# Changing a helical minibinder against RuvC, step by step

The target was bacterial RuvC, the crossover junction endodeoxyribonuclease that cuts Holliday junctions during DNA recombination. The site combined a helical surface with two loop regions, and the binder was an 85-residue miniprotein that presented two helices to it.

Target sequence: MRILGIDPGFERLGIAVLDPVARERRGGKNYNHCVIFSECFKTSAKLEFAERLKLIGEEVKKVIKKYKPEVLAIETLFFTTNQKTVMRVAEARGVCMYEAKKAGLDIFEATPLQIKIAVTGYGRADKAQIMKMLKMLVEIEKNKTSDDELDAIAVALTGFSTLRV

Starting binder: MRRRRRRRRRRRRRRVTENFQKKLRILLEFHLERFEDLVKELRNTDDPEEREELIEEIQQLLEVMRRNASSLFSAYREDIEEIER

Here is the predicted structure of the unmutated complex.
Amino acid sequence: MRILGIDPGFERLGIAVLDPVARERRGGKNYNHCVIFSECFKTSAKLEFAERLKLIGEEVKKVIKKYKPEVLAIETLFFTTNQKTVMRVAEARGVCMYEAKKAGLDIFEATPLQIKIAVTGYGRADKAQIMKMLKMLVEIEKNKTSDDELDAIAVALTGFSTLRV
Amino acid sequence: MRRRRRRRRRRRRRRVTENFQKKLRILLEFHLERFEDLVKELRNTDDPEEREELIEEIQQLLEVMRRNASSLFSAYREDIEEIER
């Protein structure tokens, strides 16, 4: 099962595609899953927000077409003190879910708490603790992986842990 | 020729096993530290509802530790099988 993970944001969108490690590519490093694609997708702040949403949707559609994941794993919204930021994230999130559903993907939603627990078993895990365990569990060959990408990888891994068949 | 192939396979198995040992140690140390943090809080709470939540957190931590260890064992097993194939 191949999972598309998205960490939704209004300025930066974390995108990751995770796959099981193929037998011929194992390399002896003790991983069951690997990142086959990740990026921090940004749009210009000079663009109208609706144009930025269009670009986000086009990028998600492009990634889905190229990697053909079966599931979108996406983080739920968490309330912040900034209502404008929450609304922008919600709109970007909606575009991502629309493109995934239109492409026939199943959608899995994860709360920040579910992600912390799935990765570390510790609901109070801080960012460093999550990242330490994530790098133990998932093969990440990129030397410089942004925090937004790592967040998307963690969301995707949570999907594997929860959607077991 | 067979002797050279056996030495190469043995070195690879040793390297894979050393990586497994390192990862297993890190995983166990991580979860043990979290367990001790939660037990410390359990000792310091007088609220029955908070105590029950902490007990549930400890149980959840142990279950995830089991699953992460199982994942690591599965990956190790596959890596060894690939070398011996």
């Amino acid at each position: 099962m191949r999972i598309l993970g998205i960490d939704p944001g209004f300025e930066r969108l974390g995108i990751a595609v995770l796959d099981p490690v193929a037998r011929e590519r194992r390399g002896g490093k003790n991983y069951n899953h690997c990142v086959i694609f990740s990026e921090c997708f940004k749009t210009s702040a000079k663009l109208e927000f609706a144009e930025r949403l269009k670009l986000i949707g086009e990028e998600v559609k492009k990634v889905i077409k190229k990697y053909k994941p079966e599931v979108l794993a996406i983080e739920t919204l968490f309330f912040t003190t900034n209502q404008k930021t929450v609304m922008r994230v919600a709109e970007a999130r909606g575009v991502c879910m629309y493109e995934a559903k239109k492409a026939g993907l199943d959608i899995f939603e994860a709360t920040p708490l579910q992600i912390k627990i799935a990765v570390t078993g510790y609901g109070r895990a801080d960012k460093a603790q999550i990242m330490k365990m994530l790098k133990m569990l998932v093969e990440i060959e990129k030397n410089k992986t942004s925090d937004d990408e790592l967040d998307a990888i963690a969301v995707a891994l949570t999907g594997f842990s929860t959607l077991r068949v | 020729m067979r002797r050279r192939r056996r030495r190469r396979r043995r070195r690879r198995r040793r390297r894979v096993t050393e990586n497994f040992q390192k990862k297993l140690r890190i995983l166990l140390e991580f979860h043990l530290e979290r367990f001790e943090d939660l037990v410390k809080e359990l000792r310091n709470t007088d609220d029955p509802e908070e105590r029950e939540e902490l007990i549930e957190e400890i149980q959840q931590l142990l279950e995830v530790m089991r699953r992460n260890a199982s994942s690591l064992f599965s990956a190790y097993r596959e890596d060894i099988e690939e070398i011996e194939r």

On the target, the site took in a stretch from Arg23 to Asn32, a segment from Ile117 to Arg124, and a helical face running from Gln129 to Leu137. All structures here were computed, and every verdict on binding came from a prediction of the interface, not a measurement. Each step was built on and compared with the running best, initially the starting binder.

## The Gly28 loop and the Met133 helix

Step 1, D79N, made predicted binding much weaker. The binder's Asp79, on helix 2, had formed a salt bridge with the target's Arg26, rested against Arg26 and Gly28, and hydrogen-bonded to Asn30, including its backbone. With asparagine, no reliable complex emerged. The two side chains are nearly the same size, so the loss of charge or of a hydrogen-bond acceptor was the likely cause.

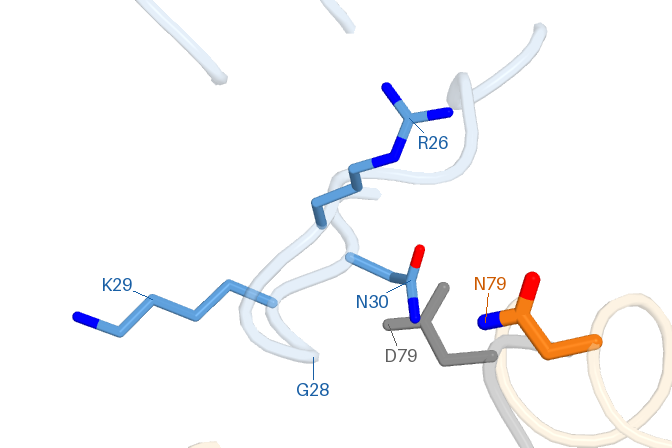
D79N beside the target's Arg26, Gly28, Lys29 and Asn30, with the old side chain gray, the new one orange and target residues blue, as in all the close-ups. In every panel, a dashed line is a polar contact in that particular model; the text counts only contacts that most of the models share.

In step 2, V16S greatly weakened the predicted association relative to the running best. Val16, on helix 1, had lain against the target's Gly28, and the serine variant found no dependable placement. Glycine leaves the backbone exposed, and valine probably covered it better than a small polar group could.

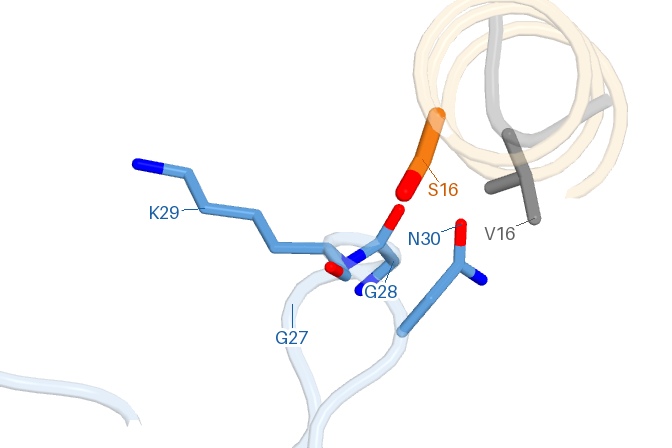
V16S laid onto the earlier design's pose, near the target's Gly27, Gly28, Lys29 and Asn30.

Predicted binding after step 3, F30E, was about the same. Phe30 on helix 1 had touched the target's Thr120, Gln129 and Met133. Glutamate kept the Met133 contact and leaned on Lys132, forming a salt bridge with it, while the binder's Asp79 stopped packing against Arg26. The new charge pair may have offset the lost aromatic surface, but Phe30 stayed.

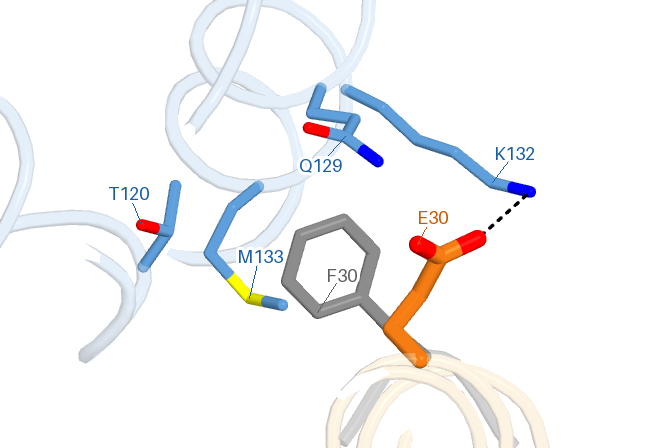
F30E with the target's Thr120, Gln129, Lys132 and Met133.

As a result of S74L in step 4, much of the predicted affinity was lost. Ser74 on helix 2 had only grazed the target's Asn32, and the leucine variant could not be placed with confidence. A bulky hydrophobic group may have crowded this polar edge, though so faint a contact explained little.

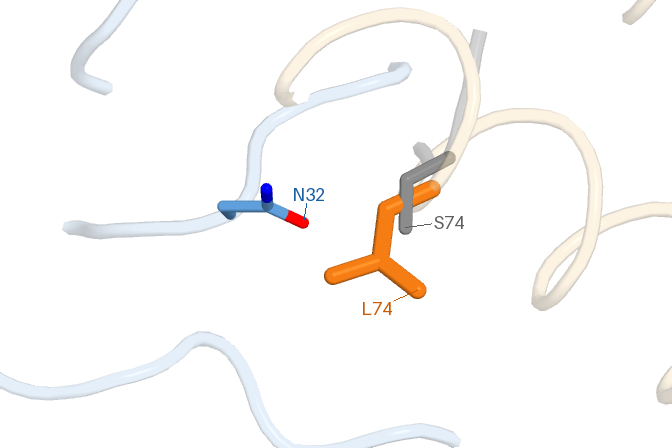
S74L next to the target's Asn32.

Step 5, N19S, made modelled binding far weaker. Asn19 on helix 1 had lain against the target's Lys29 and hydrogen-bonded to its backbone and to Asn30. No convincing pose remained with serine, which was perhaps too short to make those bonds.

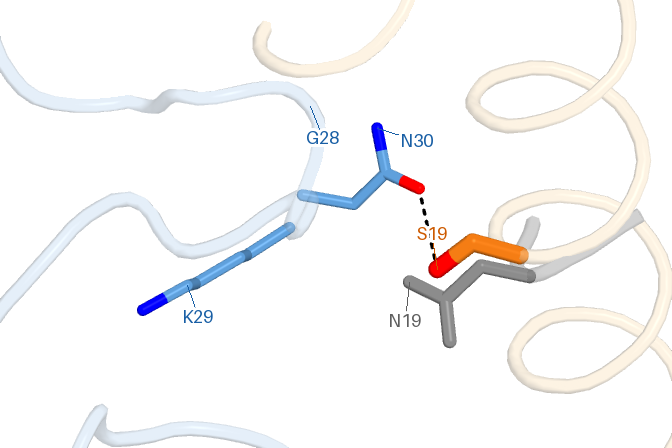
N19S with the target's Gly28, Lys29 and Asn30.

In step 6, M1S and L27F together strengthened the predicted association. Position 1 had no lasting target contact as either residue. On helix 1, Leu27 had rested on the target's Met136, whereas Phe27 rested on Met133. Aromatic rings pack well against methionine, making L27F the plausible contributor, but neither change was tested alone.

The binder's Lys23 also gained packing against the target's Asn30, while Asn19 lost its contacts with Lys29 and Asn30, so those were evidently dispensable in this version. Both changes entered the running best.

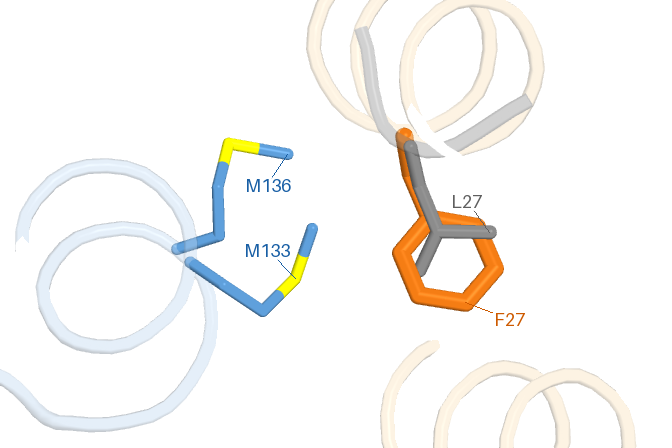
L27F with the target's Met133 and Met136.

Computed binding after step 7, D79N on this new background, was much weaker. Asp79 had still held the target's Arg26, Gly28 and Asn30, and asparagine again left no trustworthy pose. The changes from step 6 had not relieved the dependence on aspartate.

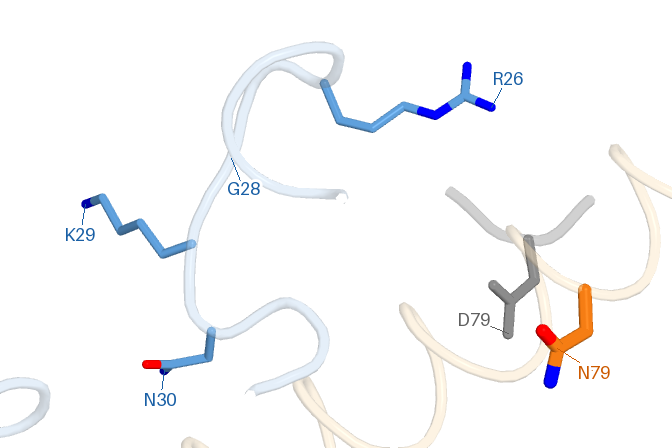
D79N with the target's Arg26, Gly28, Lys29 and Asn30.

## Helix 1 and the two flanks of the site

As a result of L24M in step 8, predicted affinity was gained. Neither leucine nor methionine at this helix 1 position kept steady contact with the target. On helix 2, however, Asn68 gained a hydrogen bond to the backbone of the target's Ala118, and Leu72 settled against the target's Leu137. The effect looked indirect, possibly a shift in how the binder's helices sat together. Met24 was carried forward.

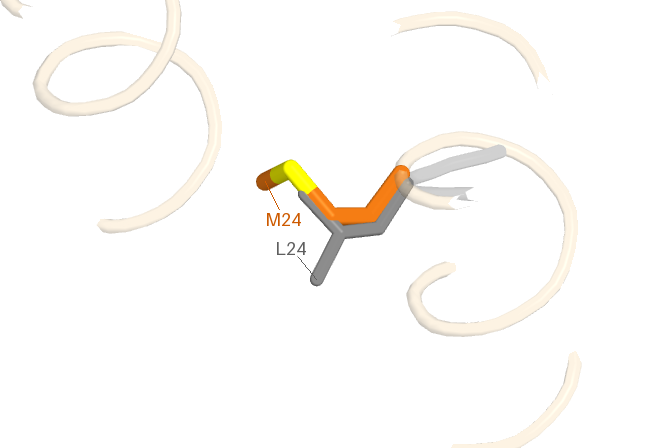
L24M, with no target residue close enough to be drawn.

Step 9, L38N, made predicted binding much weaker. Leu38 on helix 1 had packed against the target's Tyr122, and asparagine instead hydrogen-bonded to Arg124. Further along the helix, the binder's His31 lost its hold on Thr120 and Met133, and Arg34 came away from Gln129. One polar bond apparently could not replace a hydrophobic contact that helped seat the helix.

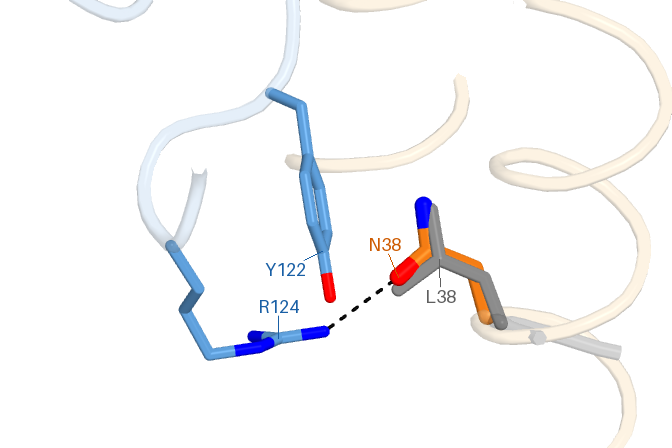
L38N with the target's Tyr122 and Arg124.

In step 10, E82F left the predicted association essentially unaltered relative to the running best. Glu82, near the end of helix 2, had just brushed the target's Arg23. Phenylalanine spread over Arg23, Glu24 and Arg26, and the binder's Glu78 and Glu81 gained salt bridges to Arg23. Extra contacts at this probably exposed rim brought no clear benefit, and the change was not kept.

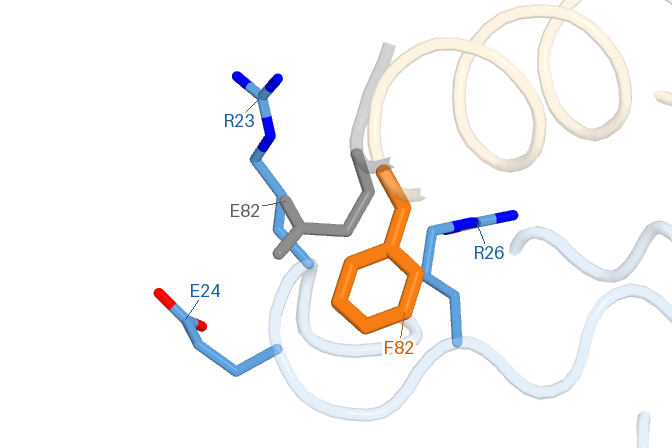
E82F with the target's Arg23, Glu24 and Arg26.

Modelled binding after step 11, R34D with L38M, was far weaker. Both original helix 1 residues had rested on the target's Tyr122, and Arg34 had also reached Gln129. The double variant had no reliable pose. Aspartate is short, charged and poorly suited to covering a ring, while methionine is hydrophobic but shaped differently from leucine, so either or both could have been responsible.

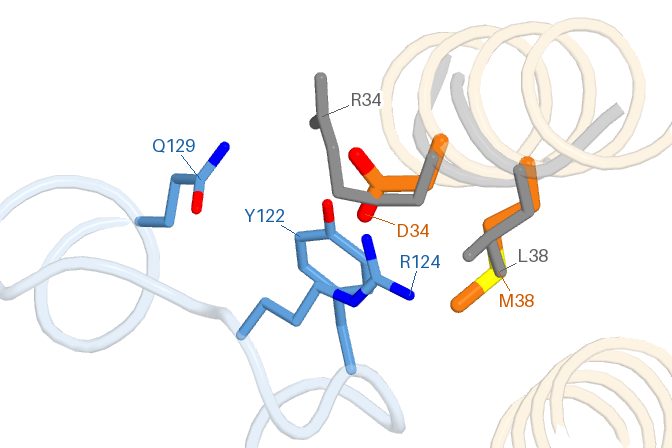
R34D and L38M laid onto the earlier design's pose, with the target's Tyr122, Arg124 and Gln129.

As a result of D79N and E82L in step 12, predicted affinity fell sharply. In the running best, Asp79 had touched the target's Gly28 and bonded to the Asn30 backbone, while Glu82 had skimmed Arg23. Neither replacement held a steady contact. The binder's Phe27 picked up Met136, but its Lys23 lost hydrogen bonds to the backbones of Lys29, Asn30 and Met136. Given steps 1 and 7, D79N was the likelier cause, although E82L was never isolated.

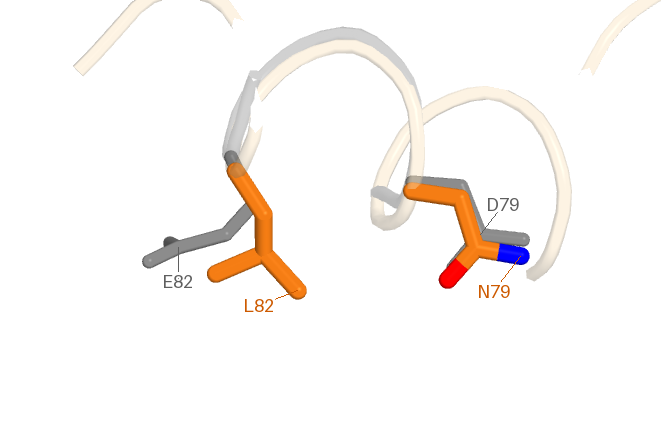
D79N and E82L, with the old binder laid onto the new pose and no target residue close enough to be drawn.

## Around Tyr122, Met136 and Arg23

Step 13, R34L, made predicted binding stronger. Arg34 had contacted the target's Tyr122 and Gln129. Leucine kept only Tyr122, while the binder's Phe30 gained packing against Lys132. Arginine had formed no salt bridge here, so a compact hydrophobic group probably served the ring better, and it removed a positive charge from a region holding the target's Arg124 and Lys132. Leu34 joined the running best.

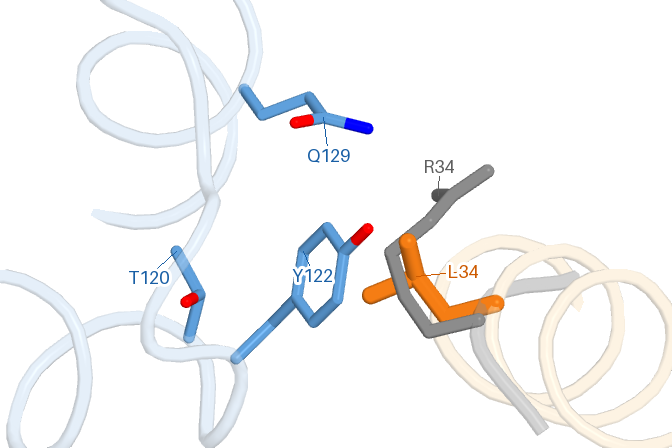
R34L with the target's Thr120, Tyr122 and Gln129.

In step 14, I26E did not appreciably alter the predicted association. Both side chains at this helix 1 position lay against the target's Met136, glutamate presumably through its methylene groups. The binder's Lys23 gained contact with Tyr31, while Val64, Asn68 and Leu72 lost their respective contacts with Ile117, Ala118 and Leu137. The position tolerated a charge, but Ile26 was retained.

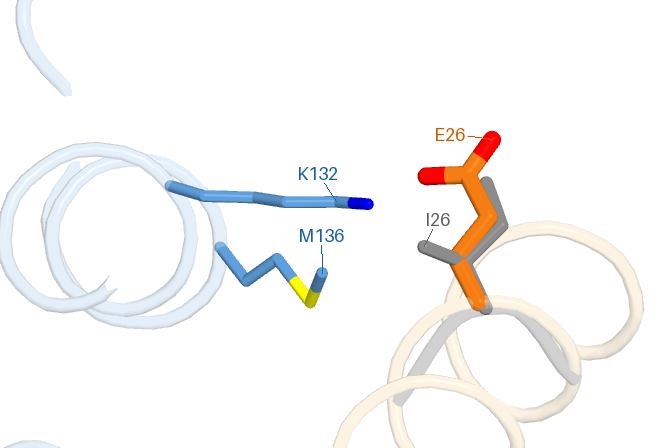
I26E with the target's Lys132 and Met136.

Predicted binding after step 15, H31L, was much weaker. His31 on helix 1 had both hydrogen-bonded to the backbone of the target's Thr120 and packed against Met133. The leucine variant gave no credible complex. Leucine could supply packing but no side-chain hydrogen bond, which may have left a backbone group without a partner.

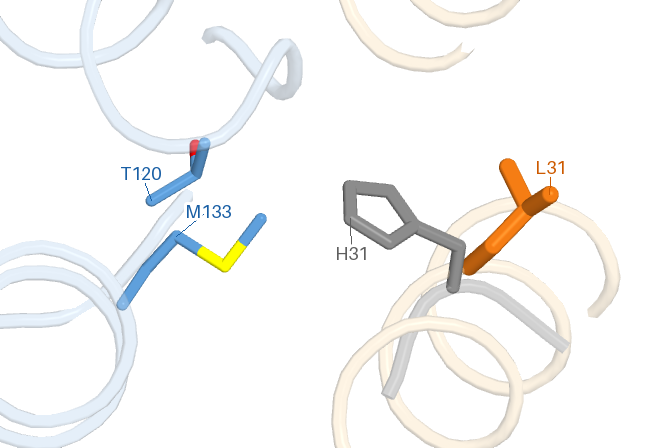
H31L with the target's Thr120 and Met133.

As a result of E82R in step 16, predicted affinity was neither clearly gained nor lost. Glu82 had rested on the target's Arg23, whereas arginine bonded to that residue's backbone and lay against Arg26. With even a charge reversal tolerated, side-chain identity seemed to matter little here. Glu82 remained.

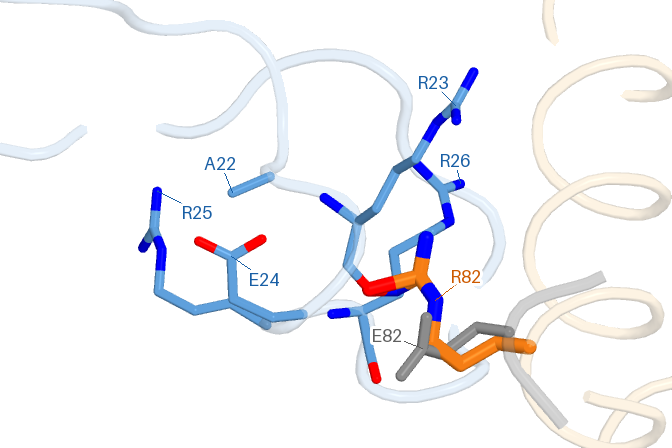
E82R with the target's Ala22, Arg23, Glu24, Arg25 and Arg26.

Step 17, L38V, made computed binding weaker. Leu38 had sat against the target's Tyr122, but valine only grazed Tyr122 and Arg124. The binder's Lys23 gained contact with Tyr31, while His31 and Asn68 lost their bonds to the Thr120 and Ala118 backbones. The penalty was milder than with asparagine in step 9, suggesting that both hydrophobicity and reach mattered.

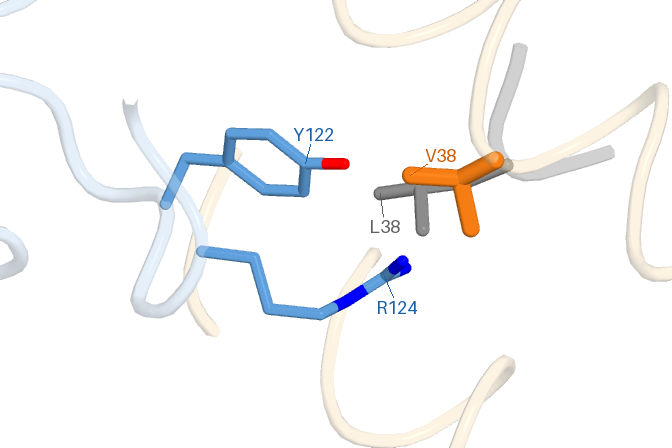
L38V with the target's Tyr122 and Arg124.

In step 18, E57V weakened the predicted association relative to the running best. Glu57 on helix 2 had formed a salt bridge with the target's Arg124, and valine made no lasting contact. The binder's Leu72 also left Leu137, although Lys23 gained Tyr31. Losing one of the two acidic partners of Arg124 was the likely cost.

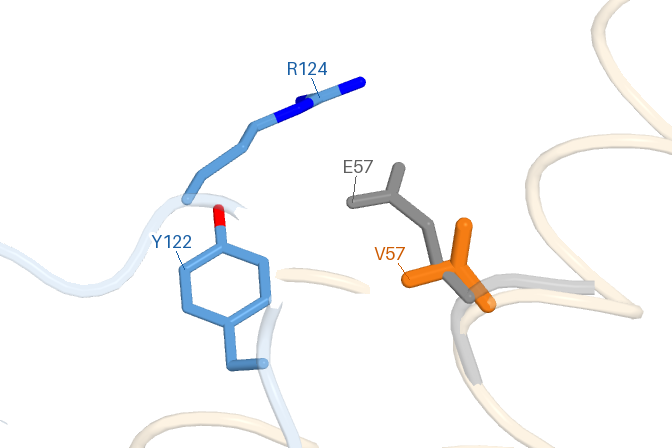
E57V with the target's Tyr122 and Arg124.

## The complex as a whole

The best design overall came from step 13 and carried M1S, L24M, L27F and R34L. Its predicted binding was far stronger than that of the starting binder, and its interface was modelled with confidence.

Final binder: SRRRRRRRRRRRRRRVTENFQKKMRIFLEFHLELFEDLVKELRNTDDPEEREELIEEIQQLLEVMRRNASSLFSAYREDIEEIER

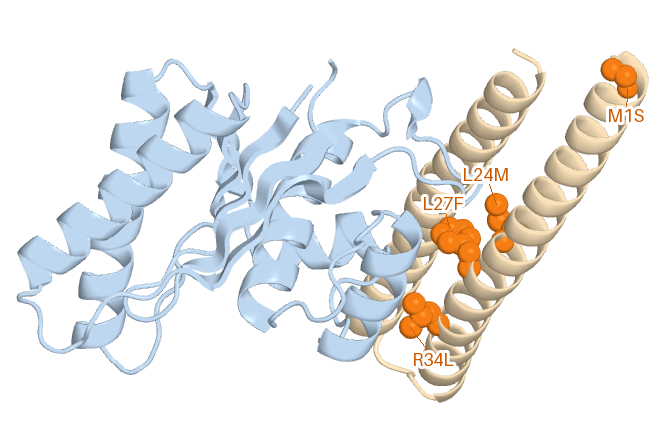
The whole final complex, with the target pale blue, the binder pale orange and the side chains that differ from the start as orange spheres.

## What this target wants from a binder

At the target's Arg26 to Asn30 loop, the predictions favored aspartate at binder position 79 and valine at 16. Asparagine at 19 mattered in the starting design, although its contacts later disappeared. The binder's Lys23 bonded to the target's backbone at Lys29, Asn30 and Met136, but was never varied.

Across the rest of the site, they favored leucines at 34 and 38 against the target's Tyr122, histidine at 31 for the Thr120 backbone, and glutamate at 57 for Arg124, which the untested Glu41 also engaged. Phe27 against Met133 was favored as part of a paired change, and Met24 helped without steady target contact.

Binder positions 26, 30 and 82 accepted quite different side chains without predicted gain. The predictions argued against neutralizing Asp79 or Glu57, shortening Leu38 or making it polar, putting serine at 16, and putting leucine at 31 or 74. Overall, they favored hydrophobic packing on the target's tyrosine and methionines, with the polar partners of its backbone and of Arg26 and Arg124 left in place.